Interviewer: The target is a bacterial GIY-YIG domain-containing protein: MVNDMAQEEIVTVIGSSGQKYEFAVFRWGQAFNPVGGVYLVLRKRIGIISTHDILYIGQTGDLSERFDDHHKQGCFDRNARTHIGVRVENLEAARLAIERDRLGNYKTACNF

The starting design is a 91-residue minibinder: MKTKEEAAEEMLKKIEKKIEEIAEEKGVEPLTEEQRKEIREVIVEAIAQGPPNFLISVPTFRGIVNFMVQTSEEGGNYSGTVAMDFHPKNQ

Where do they meet?

Designer: The binder's second helix lies against the target loop G47 to I49. Its first strand pairs with the backbone of target S50 and H52, and its other strands cover target T12, I14 and K20. All structures and outcomes here are computed predictions, not measurements.

Interviewer: What does S57N/A83R do?

Designer: It scores below the start. N57 adds hydrogen bonds to target S50 and H52, and R83 stays against target I14. However, binder I56 and V58 lose target I49, which may outweigh those gains.

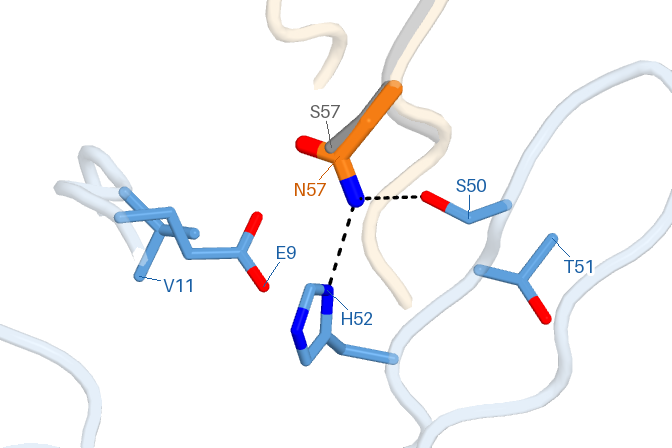
S57N beside target S50 and H52, with the old side chain gray, the new one orange and target residues blue. Each close-up shows one of several predicted models, with close polar atoms joined by dashes; a bond that most other predictions lack is treated as absent in the text.

Interviewer: And E38G/F54Y/A83S/D85L?

Designer: This is expected to hurt badly. Glycine gives up E38's hydrogen bonds to the backbone of target I48 and I49, L85 cannot keep the salt bridge to target K20, and S83 only grazes target I14. Y54's closer contact with target D53 apparently does not compensate.

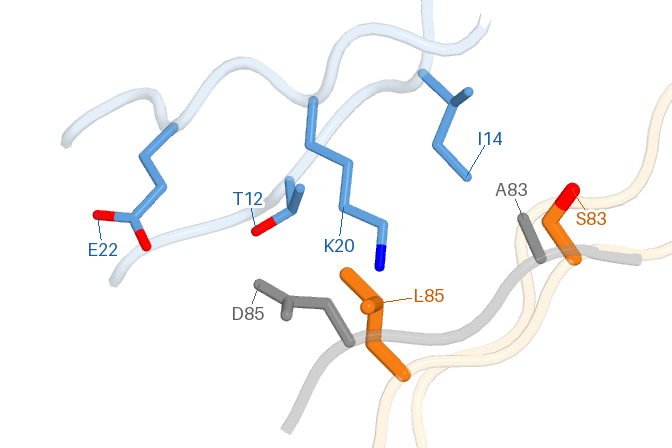
D85L and A83S near target T12, I14 and K20.

Interviewer: How about M68D/H87V?

Designer: It scores about level, so the start remains the parent sequence. D68 gains a salt bridge to target R102 and a hydrogen bond to the target I14 backbone, while V87 loses histidine's bond to target T12. These may cancel.

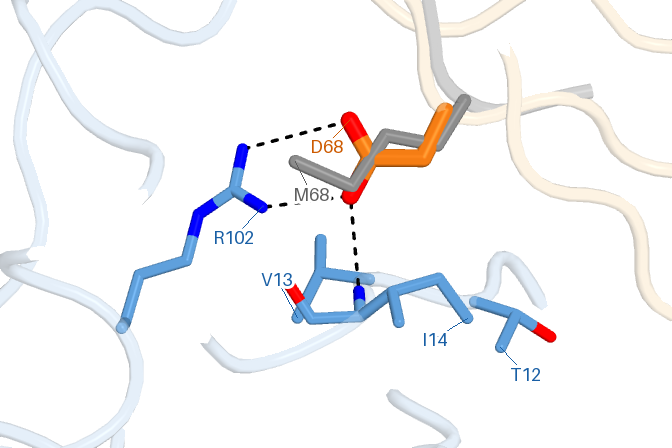
M68D with target V13, I14 and R102.

Interviewer: What happens with E34K/E45Q/I56L/D85S?

Designer: The design scores below the parent sequence. Q45 and S85 give up salt bridges to target R45 and K20, a plausible cost, and L56 draws back from target I49. K34 still touches target I48.

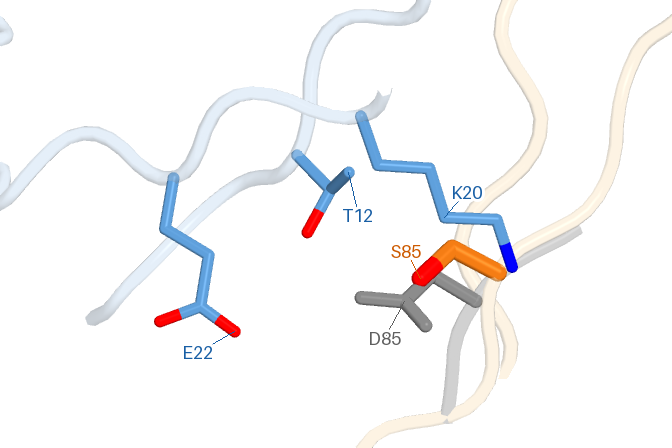
D85S near target T12, K20 and E22.

Interviewer: And K18M/S57N?

Designer: This pair is expected to help, and both replacements join the parent sequence. N57 keeps the backbone pairing with target S50 and adds a hydrogen bond to target H52, while binder Q70 reaches the backbone of target N105. Position 18, in the first helix, has no lasting target contact before or after, so its contribution is unclear.

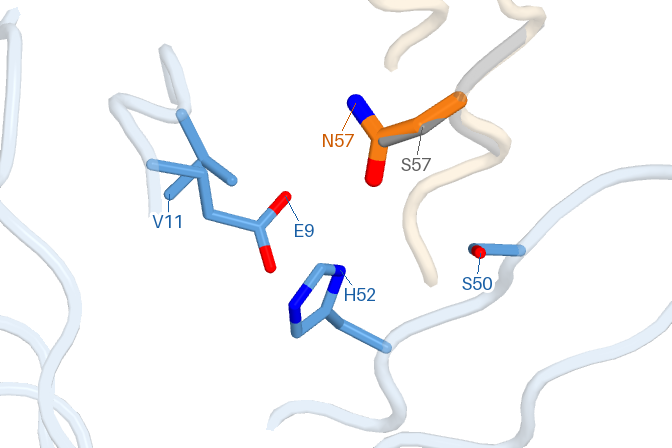
S57N with target V11, S50 and H52.

Interviewer: What about E38D/F54L/L55I/N66H?

Designer: It scores far below the new parent sequence. The shorter D38 keeps its hydrogen bonds to the target loop but no longer nestles against G47 and I48 there. I55 loses target V13, and H66 loses the bond to the target T12 backbone, although L54 gains contact with target T51 and D53.

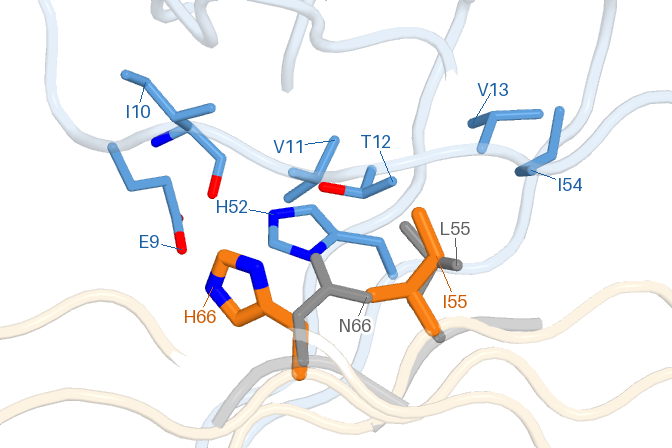
L55I and N66H among target V11, T12, V13 and I54.

Interviewer: How does N53L/A83R/D85Y/H87Q fare?

Designer: It scores above the parent sequence, and all four carry forward. L53 lies against target I54 and Y106 and pairs with the I54 backbone; leucine plausibly suits these hydrophobic neighbors better than asparagine. R83 bonds to the target G15 backbone, and Y85 rests on target T12 and K20. The gain comes despite positions 85 and 87 losing their hydrogen bonds to target T12.

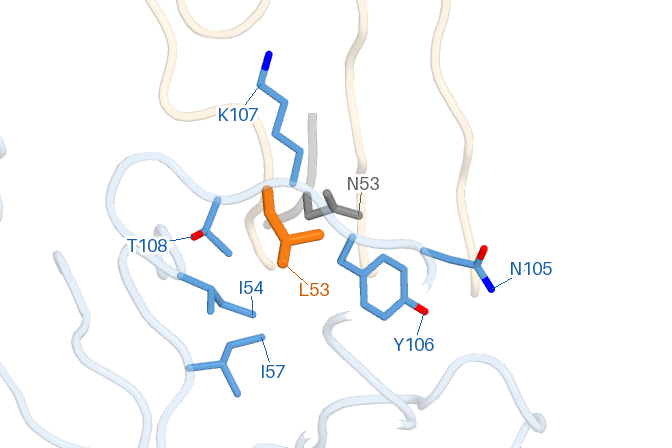
N53L beside target I54, Y106 and K107.

Interviewer: And P51R/F54H/Q70T/Y85K?

Designer: That is expected to hurt considerably. R51, in a loop, forms a salt bridge with target D53, but sits near the positive target R43 and loses proline's contacts with target L55 and A109. T70 drops the bonds to the backbone of target N105 and K107. New links from H54 to target D53 and K85 to target E22 do not rescue it.

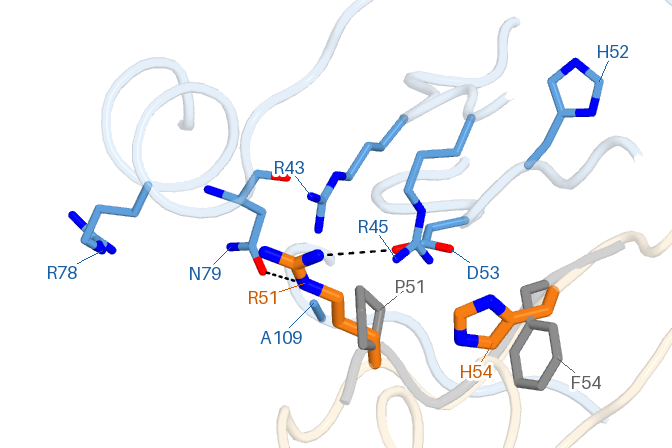
P51R and F54H near target R43, D53 and N79.

Interviewer: What of I15M/P51M/F61P/Y85D?

Designer: This design scores above the parent sequence and replaces it. M51 spans target D53, L55 and N79 without bringing a charge. D85 recovers its hydrogen bond to target T12 and salt bridge to target K20, though the negative target E22 is close. Positions 15 and 61 make no stable target contact, and no single replacement can take the credit.

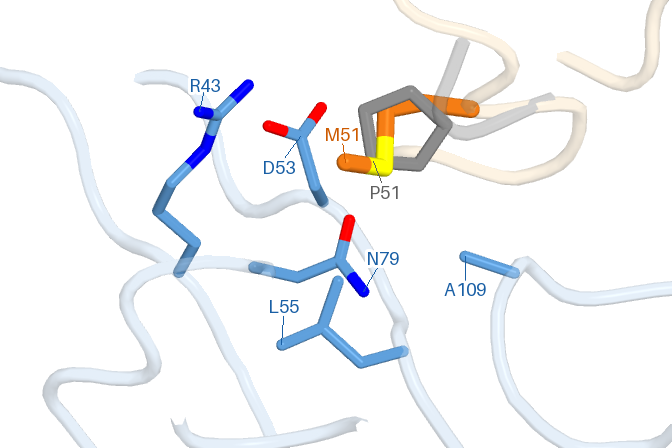
P51M with target D53, L55 and N79.

Interviewer: And M51E/L53W?

Designer: It scores far below the parent sequence. E51 mirrors arginine's difficulty: it pairs with target R43 but approaches the like-charged target D53. W53 touches more of the target, including V13, I57 and R102, yet neighboring binder P52 and F54 lose contacts, so its bulk may disturb the fit.

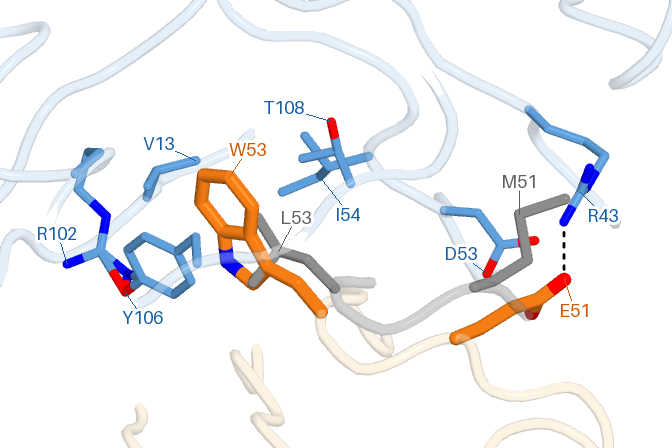
L53W and M51E among target R43, D53, I54 and Y106.

Interviewer: What does E34Y/I39F/L55N/R83W do?

Designer: These replacements are expected to hurt a great deal. N55 keeps the strand pairing but loses leucine's packing with target H52 and I54, putting a polar group in a largely hydrophobic spot. W83 loses the bond to target G15. Y34 and F39 keep similar contacts, but nearby binder E38 lets go of target G47 and I48.

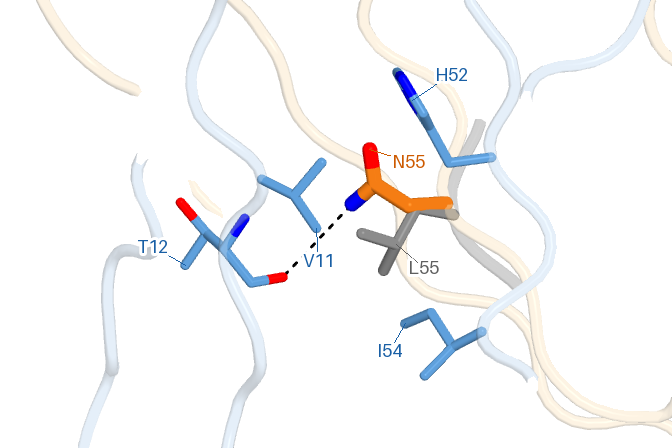
L55N beside target V11, H52 and I54.

Interviewer: How about P52Q/V58M/M68W/Q87Y?

Designer: The design scores far below the parent sequence. Q52 loses target T108, W68 trades target Y106 for T12, and Y87 loses a bond to the target I10 backbone. M58 still meets target I49. These modest shifts do not fully explain so large a drop.

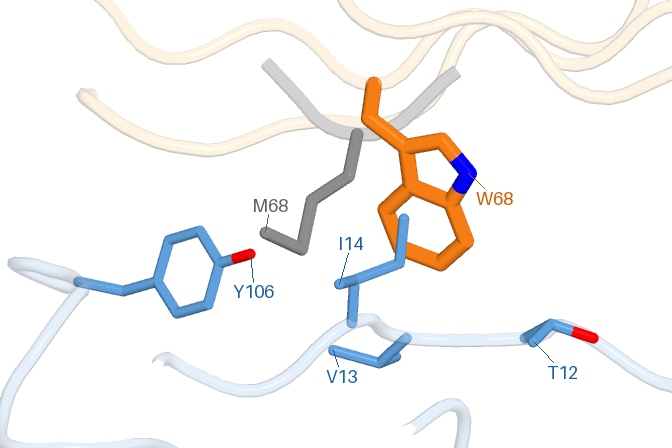
M68W with target T12, V13, I14 and Y106.

Interviewer: And I39M/V42A/L55Y/R83Q?

Designer: This set is expected to hurt sharply. M39 retains target I49, but the small A42 hardly reaches target T51, and Q83 loses the bond to target G15. Y55 gains target T12 and V13 while giving up packing against target H52, so its ring may fit less well than leucine.

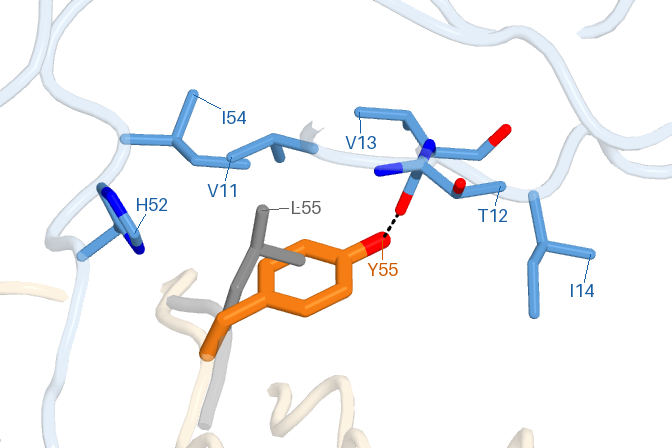
L55Y among target V11, T12, V13 and H52.

Interviewer: What happens with E38W/D85L?

Designer: It scores below the parent sequence. Both side chains keep their packing partners, but W38 loses the hydrogen bond to the target I48 backbone, and L85 loses the polar links to target T12 and K20. Covering these surfaces seems not to substitute for the carboxylates' bonds.

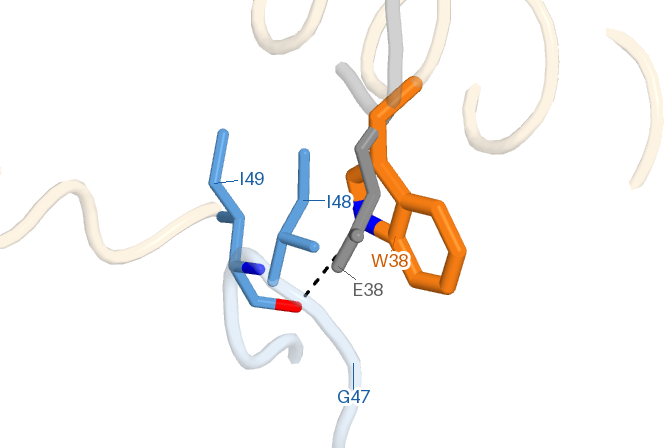
E38W against target G47, I48 and I49.

Interviewer: And M51I/P52D/L53A/V58A?

Designer: That scores far below the parent sequence. I51 loses target L55 and N79, and D52 loses target T108. A53 keeps its backbone pairing but no longer rests against target I54 or T108, and A58 only brushes target I49. Thinner packing is the likely cost.

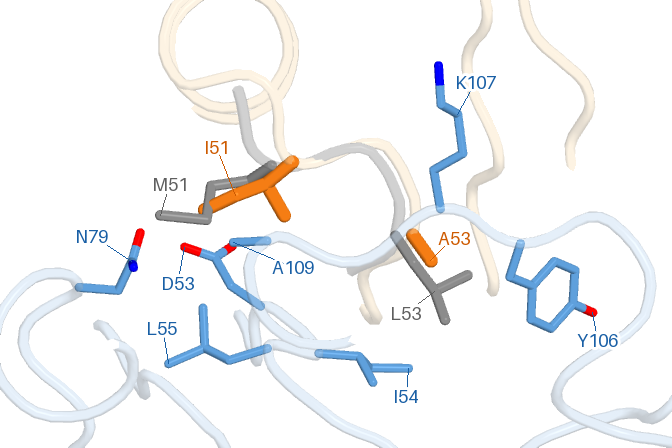
L53A and M51I near target I54, L55, N79 and Y106.

Interviewer: What about M51S/L53V?

Designer: The pair is expected to hurt. V53 keeps leucine's partners, but S51 reaches only target D53, and binder P52 comes away from target K107 and T108. Side-chain reach may matter here, though neither replacement appears alone.

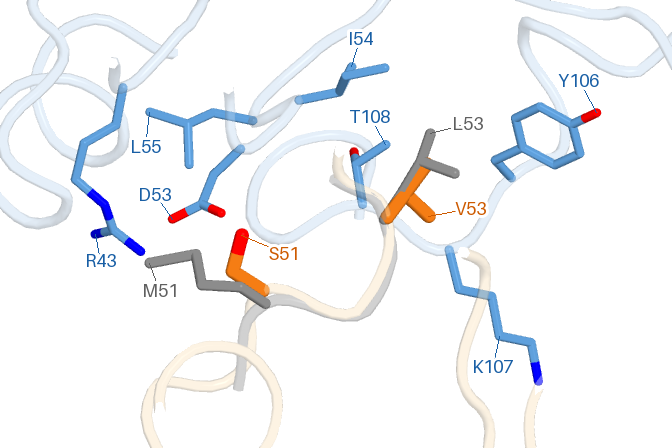
L53V and M51S with target D53, I54, K107 and T108.

Interviewer: Which design is best overall?

Designer: The one carrying I15M/K18M/P51M/N53L/S57N/F61P/A83R/H87Q, with position 85 back to aspartate. It scores far above the start, and its interface is predicted with confidence: MKTKEEAAEEMLKKMEKMIEEIAEEKGVEPLTEEQRKEIREVIVEAIAQGMPLFLINVPTPRGIVNFMVQTSEEGGNYSGTVRMDFQPKNQ

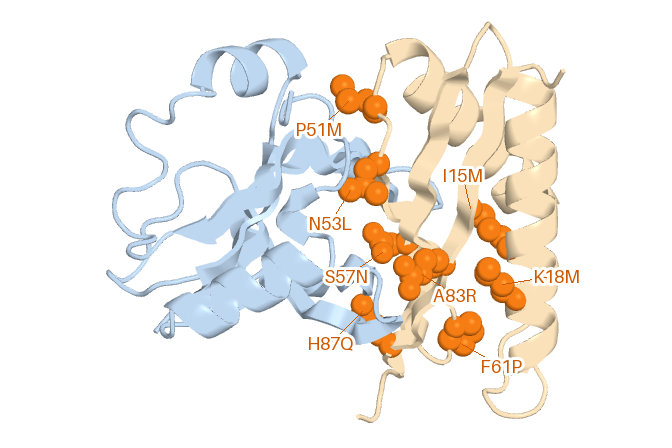
The final complex, with the target pale blue, the binder pale orange and side chains that differ from the start as orange spheres.

Interviewer: What does this target want from a binder?

Designer: The predictions favor a first strand paired with target S50, H52 and I54, with leucines at binder 53 and 55 against the hydrophobic surface alongside. At binder 51 they favor an uncharged side chain with reach, such as methionine, followed by P52. On the helix, they favor E38 bonding to the target loop's backbone, with I39 and V42 covering target I49 and T51.

On the third strand, the favored design places R83 against target I14 and G15, and D85 against target T12 and K20, although tyrosine at 85 also appears in an improved design.

The predictions disfavor either charge at binder 51, where target R43 and D53 are both near, along with very small or very bulky residues at 53 and replacement of binder E38 or L55. Because the replacements come in groups, each of these preferences is an inference.